# Antibody recognition of a helical site on NusA

An arginine near the end of a helix gives this site its character: in the starting model, the antibody meets it with a salt bridge, hydrogen bonds and close packing. It belongs to the target, the probable transcription termination protein NusA of *Halococcus morrhuae*. All structures and outcomes here reflect a computational view of the interface, and none is a laboratory measurement.

Target sequence: MRVTLSDTALRHIALFEDVTGASAVDCLVDDDRVCFLVATGEMSDAIGPDGTTVEQVEERLDKRVSLVENADTAELFVANALAPAVVHNVTISENASTVAYAEVDRADTGVAIGRDGETIETARRLAERQFDIDDIELA

Starting antibody Fv: VH: EVQLVQSGAEVKKPGSSVKVSCKASGYTFSRYNIGWVRQAPGQGLEWMGYIFPSLGWTRYAQKFQGRVTITADESTTTAYMELSGLTSDDTAVYYCARETYGSGFDYWGQGTTVTVSS VL: EIVLTQSPDFQSVTPKEKVTITCRASQRIGQYLHWYQQKPDQPPKLLIKYADQSISGVPSRFSGSGSGTDFTLTINGLEAEDAGTYYCQQSYETPYTFGPGTKVDIK

Modelled complex:
């Protein structure tokens, strides 16, 4: 699927790729944070030793940064977007709407939601953009 | 080697238009923005706008909105800047320059002098 | 639009001395700030990108620092060929804007 990137997202992606050497395939820009959808297999380059590379991106942007690893399937994509929460299974239901049901480890439900719901909302936005998934429900 | 080669100097009358070309070579044309920056005699640098050839997106400084048109022809790897409604305040050297989405202008054309006089 | 100011407007400097040029933005721009050198009758030349990143082929005596609103270009050990005008430029948002320039002369 092709997504539309704003000028601001394109500028943030360019800076991200320059600092990290990793590729970003999508970028969500909010007032105080940015989320990069990182090309499959490139998360370690983006994060860097002890998180120092992603911290450098945060410094240069003057915004908080989160990273999600891209995936070829909707199920793996949703699991990646909820990381570091442990996801046991993802089931896609395609009825009147498309909903991903993520079975998250009982201990990790709070991690999957994130502070003020940021993690689950970011996951929903990326899943809608990349896979036309209408919602993510935690099971 | 990356090169940006611009069209030659022009003398124009007030109220007319000018179209400056910028021939790019030595890189994949569609992967970089081409920006246009002008410099009046003895003055600083003023950004006019850019084009991203791959997506056809343009952005113009508000000061030039409605008077400037930036285009690109991928088949000839050439960008164009057309400025209409010229006044003596538009007398300047016009540069094209390459960038990657706000990474800084790393290669510049040689400049095109446009003189607007009656 | 984002206004950039530069200080000083002009410096006359003895070779081998340190030159410091400051740029201040009217709002926070992270590190979306670039530095250029322009010599008479030439196009500008990119020296530093993203506030502090070096450019291949630019002498190591040029360095940059800062983030947010306050940025500095430093020339550690000025050489005769460094005479010219130095501009900062922001790319945080369009329209991109340049500082008014700092002219550096050799004594």
């Amino acid at each position: 699927m092709r997504v539309t990137l704003s000028d601001t997202a394109l500028r943030h992606i360019a800076l991200f790729e320059d600092v990290t050497g990793a590729s970003a395939v999508d970028c969500l820009v909010d007032d105080d944070r940015v989320c990069f959808l990182v090309a499959t297999g490139e998360m370690s380059d983006a994060i860097g030793p002890d998180g120092t590379t992603v911290e450098q991106v945060e410094e240069r942007l003057d915004k908080r940064v989160s990273l999600v690893e891209n995936a070829d399937t909707a199920e793996l994509f949703v699991a990646n977007a909820l990381a570091p929460a442990v996801v046991h299974n993802v089931t896609i239901s395609e009825n009147a709407s498309t909903v991903a049901y993520a079975e998250v480890d009982r201990a990790d439900t709070g991690v999957a939601i994130g502070r003020d719901g940021e993690t689950i909302e970011t996951a929903r936005r990326l899943a809608e953009r990349q896979f036309d998934i209408d919602d993510i429900e935690l099971a | 080697e990356v090169q940006l080669v611009q069209s030659g100097a022009e003398v124009k009358k007030p109220g007319s238009s000018v179209k400056v070309s910028c021939k790019a070579s030595g890189y994949t044309f569609s992967r970089y923005n081409i920006g246009w920056v002008r410099q009046a005699p003895g003055q600083g640098l003023e950004w006019m706008g850019y084009i991203f050839p791959s997506l056809g997106w343009t952005r113009y400084a508000q000061k030039f909105q409605g008077r400037v048109t930036i285009t690109a022809d991928e088949s000839t790897t050439t960008a164009y800047m057309e400025l209409s409604g010229l006044t003596s305040d538009d007398t300047a050297v016009y540069y094209c320059a390459r960038e990657t989405y706000g990474s800084g202008f790393d290669y510049w054309g040689q400049g095109t002098t446009v003189t607007v006089s009656s | 639009e984002i206004v950039l100011t530069q200080s000083p407007d002009f410096q006359s400097v003895t070779p081998k001395e340190k030159v410091t040029i400051t740029c201040r933005a009217s709002q926070r721009i992270g590190q979306y700030l670039h530095w250029y050198q322009q010599k008479p009758d030439q196009p500008p030349k990119l020296l530093i990108k993203y506030a502090d990143q070096s450019i291949s082929g630019v002498p190591s005596r040029f360095s940059g620092s800062g983030s947010g609103t306050d940025f500095t270009l430093t020339i550690n050990g000025l050489e005769a060929e460094d005479a010219g005008t130095y501009y900062c430029q922001q790319s945080y948002e369009t329209p991109y804007t340049f500082g008014p320039g700092t002219k550096v002369d050799i004594k």

Binder residues are marked HC (heavy chain) or LC (light chain), and numbering runs sequentially along each chain.

That arginine, target Arg60, faces LC Gln31, Tyr50, Asp52 and Gln53. A neighboring target helix presents Asp7 and Leu10 to the HC, Leu15 and Asp18 to the LC, and Arg11 to both. Each variant is made from and compared with the reference, the best design up to that point.

## LC Y50W

Relative to the reference, LC Y50W is predicted to disfavor complex formation. In CDR-L2, tryptophan keeps the tyrosine's packing against target Leu15 and Asp18 and its backbone hydrogen bond to Arg60. It also reaches target Ala14 and hydrogen-bonds to Asp18. However, LC Gln53 loses its contacts with target Asp18 and Arg60, suggesting that the larger ring gains at a neighbor's expense. Tyrosine stays.

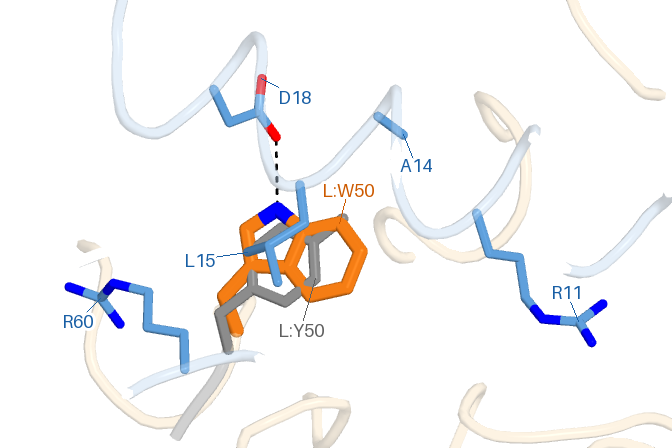
LC Y50W, with the old side chain gray, the new one orange, and target Arg11, Ala14, Leu15, Asp18 and Arg60 blue. Dashes in these pictures mark polar contacts in a single prediction; the text counts only contacts that most of the models share.

## HC F52I

HC F52I makes predicted binding stronger. The CDR-H2 phenylalanine has no lasting contact with the target, whereas isoleucine grazes target Leu10, and nearby HC Trp57 gains packing against target Thr4. The smaller, branched side chain may let the loop settle more comfortably. This variant becomes the reference.

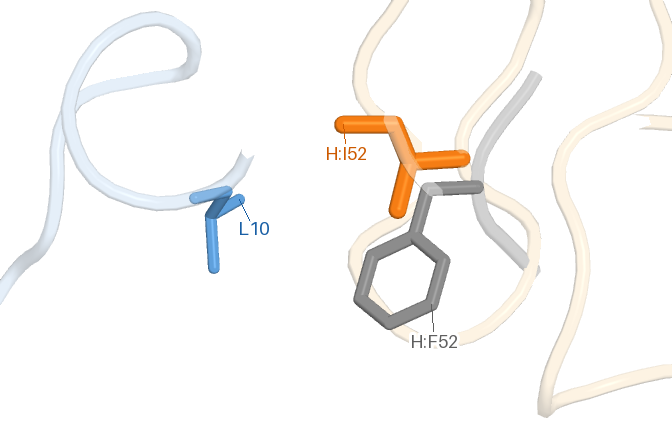
HC F52I beside target Leu10.

## HC W57Q

HC W57Q is expected to weaken binding. In the reference, this CDR-H2 tryptophan lies against target Thr4 and Leu5. Glutamine gives up that packing for a faint contact with target Asp7, and HC Tyr50 loses its hydrogen bond to the same aspartate. The neutral amide apparently offers too little in return, and the edit is dropped.

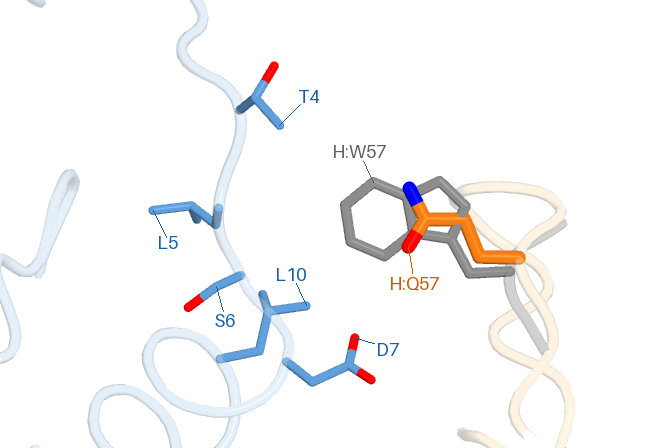
HC W57Q with target Thr4, Leu5, Ser6, Asp7 and Leu10.

## HC W57H

After HC W57H, modelled binding remains comparable. Histidine also forfeits the packing on target Thr4 and Leu5 and only brushes Asp7, but HC Tyr50 keeps its hydrogen bond. That may be why histidine is better tolerated than glutamine, and it suggests that the tryptophan's packing is dispensable. The reference is unchanged.

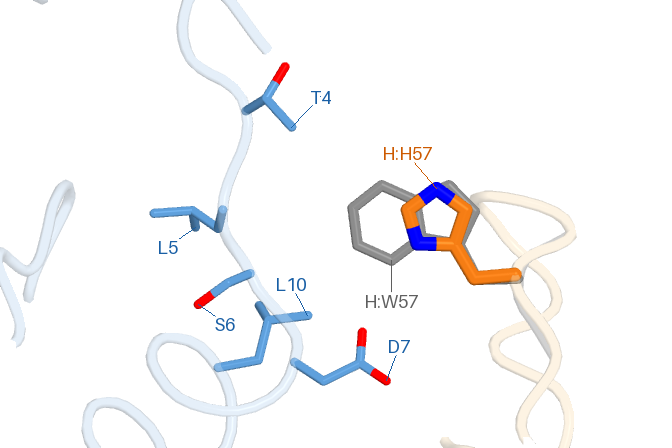
HC W57H with target Thr4, Leu5, Ser6, Asp7 and Leu10.

## HC W57R

What HC W57R does to predicted binding is improve it greatly. Arginine replaces the tryptophan's packing with a hydrogen bond to the backbone of target Leu5 and a salt bridge to Asp7. HC Tyr50 also gains a hydrogen bond to target Arg11. Length and positive charge together probably let arginine engage an aspartate that glutamine and histidine only approach. The edit is carried forward.

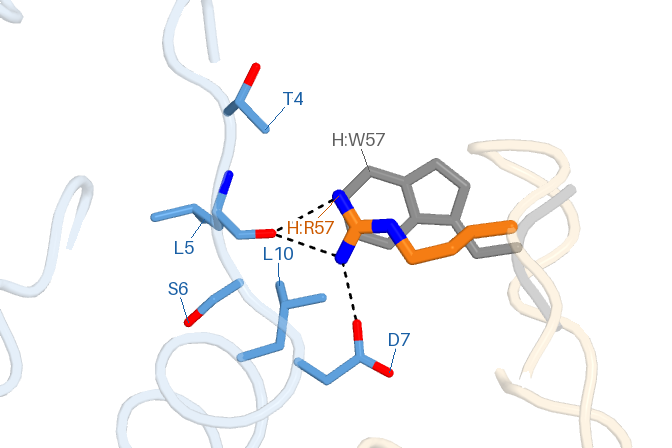
HC W57R with target Thr4, Leu5, Ser6, Asp7 and Leu10.

## LC S91Y

Computation places LC S91Y far below the reference. The CDR-L3 serine hydrogen-bonds to target Arg11 through its backbone; with tyrosine, the complex has no reliable predicted arrangement. A bulky ring may not fit where the main chain comes so close to the target, though no dependable contacts are available to confirm this. Serine is retained.

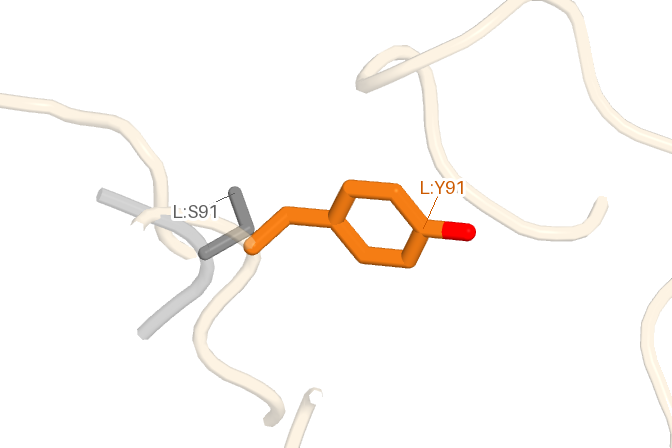
LC S91Y, with no target residue near enough to be drawn.

## LC Q31W

Compared with the reference, LC Q31W appears in the model to disfavor association. The CDR-L1 glutamine rests against target Arg60 and hydrogen-bonds to it through both side chain and backbone. Tryptophan keeps the backbone bond and extends the packing to target Glu59, but loses the side-chain bond. Elsewhere, HC Tyr50 and LC Tyr32 lose contacts with target Arg11, as does LC Tyr50 with target Asp18. The added bulk may shift the wider interface, and the edit is set aside.

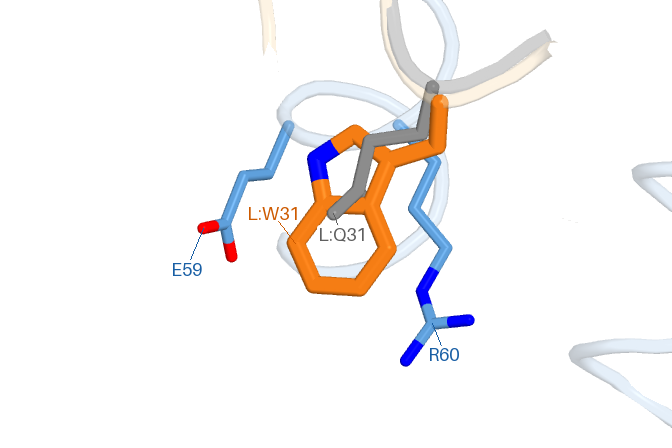
LC Q31W beside target Glu59 and Arg60.

## LC Q31N

LC Q31N makes computed binding much weaker. Asparagine carries the same amide as glutamine on a shorter chain, yet the defined contacts with target Arg60 give way to an uncertain placement of the binder. The contacts do not explain so large an effect. The reference stands.

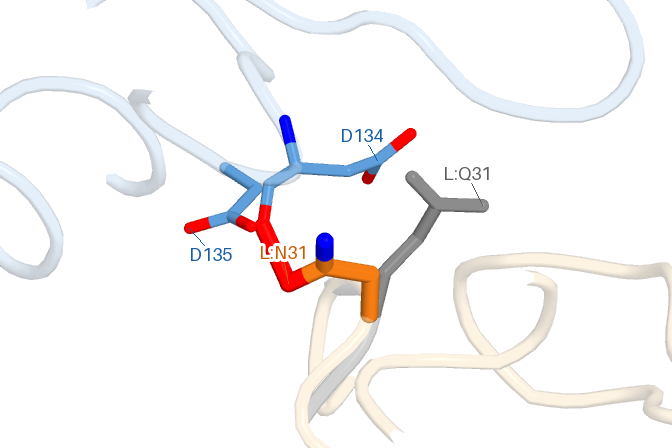
LC Q31N, with the old binder superimposed on the new pose and target Asp134 and Asp135 drawn.

## LC Q31S

LC Q31S is predicted to strengthen binding. Serine preserves the packing and the backbone-to-backbone hydrogen bond with target Arg60, so the glutamine's side-chain bond, now absent, seems unnecessary. A compact side chain may be easier to accommodate, but size alone cannot be the rule, since asparagine fares worse than tryptophan. Serine enters the reference.

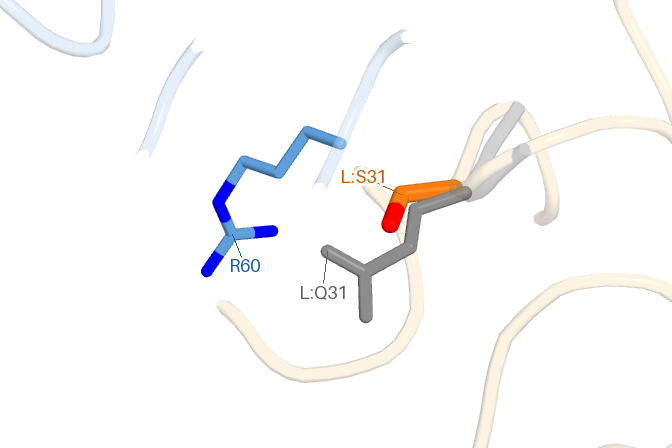
LC Q31S beside target Arg60.

## LC D52K

With LC D52K, predicted binding deteriorates sharply. The CDR-L2 aspartate forms a salt bridge with target Arg60, while lysine finds no stable partner. LC Gln53 gains a hydrogen bond to that arginine, but LC Tyr32 loses its hold on target Arg11 and LC Lys49 its salt bridge to target Asp18. Reversing the charge probably turns attraction into repulsion and unsettles the neighbors. Aspartate stays.

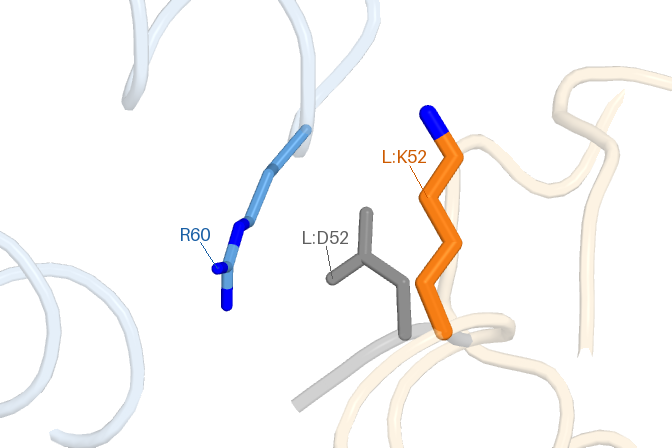
LC D52K with target Arg60.

## HC T100Y

The expected effect of HC T100Y is to improve binding. In CDR-H3, threonine only skims target Ala14, whereas tyrosine packs against it, taking over a contact from HC Tyr101. Alanine's small side chain plausibly leaves room for a ring to lie on the helix surface. This variant becomes the reference.

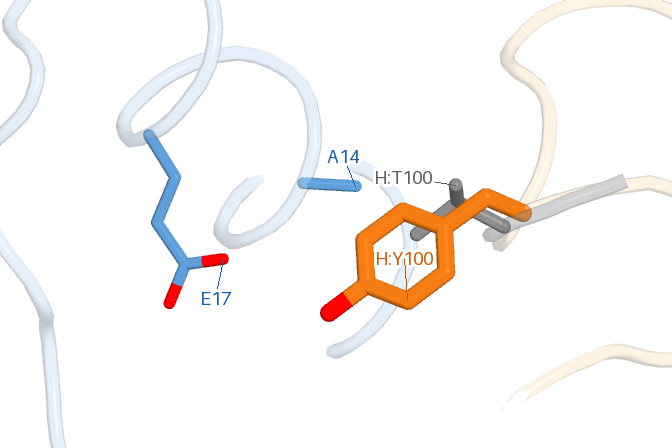
HC T100Y with target Ala14 and Glu17.

## LC G30V

Modelling ranks LC G30V below the reference. The CDR-L1 glycine has only glancing contact with target Arg60 and Asp62. Valine packs against target Leu61, and new hydrogen bonds join HC Tyr100 to target Glu17 and LC Ser31 to the backbone of target Arg60. Yet HC Tyr101 and LC Tyr96 no longer pack against target Arg11, a loss that may outweigh those gains. Glycine is kept.

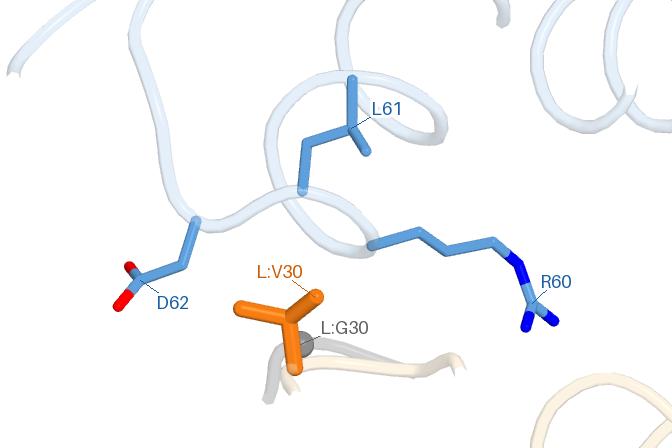
LC G30V with target Arg60, Leu61 and Asp62.

## HC Y50K

Relative to the reference, HC Y50K is predicted to strongly disfavor complex formation. The CDR-H2 tyrosine hydrogen-bonds to target Asp7 and Arg11, while the lysine variant cannot be placed on the target with confidence. A hydroxyl can both donate and accept hydrogen bonds, which probably suits a position between opposite charges better than another cation does. Tyrosine remains.

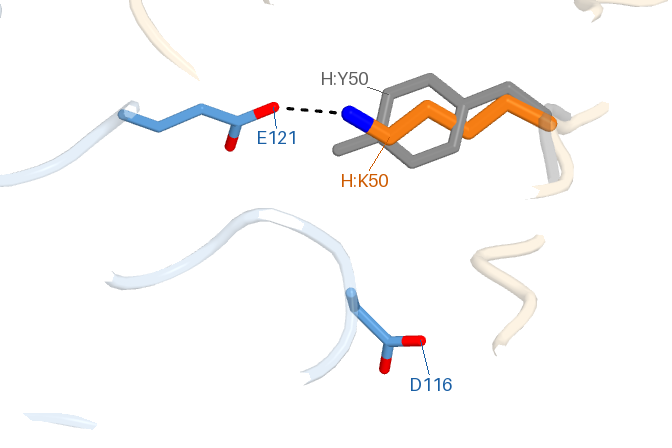
HC Y50K, with the old binder superimposed on the new pose and target Asp116 and Glu121 drawn.

## LC K49S

LC K49S makes modelled binding far weaker. This framework lysine forms a salt bridge with target Asp18, and the serine variant yields no trustworthy binding geometry. Serine has neither the charge nor the reach for that pairing, which is a likely cause. The edit is not kept.

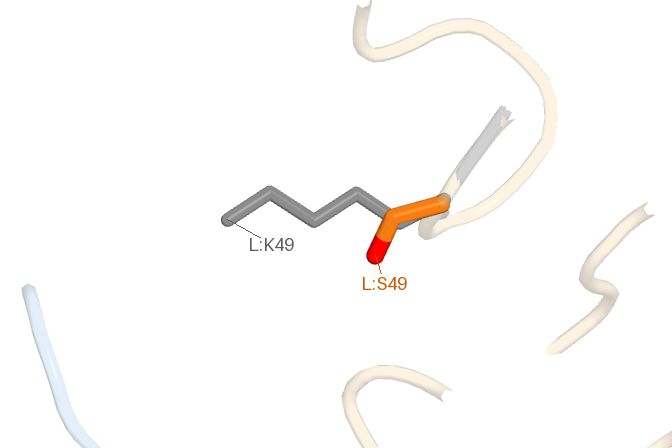
LC K49S, with the old binder superimposed on the new pose and no target residue near enough to be drawn.

## HC F52I/W57R/T100Y with LC Q31S

The best design of the series combines HC F52I/W57R/T100Y with LC Q31S. Its predicted binding is far better than that of the starting design, and its interface is modelled with confidence.

Final antibody Fv: VH: EVQLVQSGAEVKKPGSSVKVSCKASGYTFSRYNIGWVRQAPGQGLEWMGYIIPSLGRTRYAQKFQGRVTITADESTTTAYMELSGLTSDDTAVYYCAREYYGSGFDYWGQGTTVTVSS VL: EIVLTQSPDFQSVTPKEKVTITCRASQRIGSYLHWYQQKPDQPPKLLIKYADQSISGVPSRFSGSGSGTDFTLTINGLEAEDAGTYYCQQSYETPYTFGPGTKVDIK

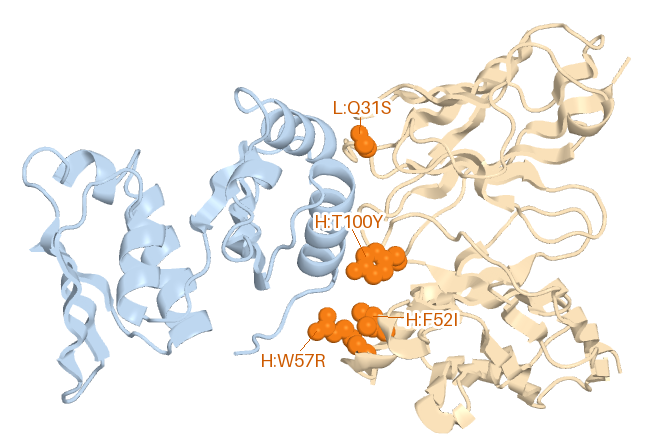
The whole final complex, with the target pale blue, the binder pale orange, and side chains that differ from the start as orange spheres.

## What this target wants from a binder

The predictions favor matched charges across the site: HC Arg57 and Arg59 for target Asp7, LC Lys49 for target Asp18, and LC Asp52 for target Arg60. LC Arg28 also pairs with target Asp62, although no variant tests it.

Between these pairs, the models favor tyrosines along the helix. HC Tyr50 links target Asp7 and Arg11, HC Tyr100 covers target Ala14, and LC Tyr50 lies against target Leu15 and Asp18. HC Tyr101, LC Tyr32 and LC Tyr96 surround target Arg11. Among the residues compared, isoleucine is preferred at HC 52, glycine at LC 30, and serine at LC 31 and LC 91, where the backbone does the hydrogen bonding.

The predictions argue against removing or reversing the charges at LC 49 and LC 52, and against lysine at HC 50 or asparagine at LC 31. They also disfavor extra bulk at LC 30, 31, 50 and 91: even where a larger side chain adds contacts of its own, it can cost its neighbors theirs.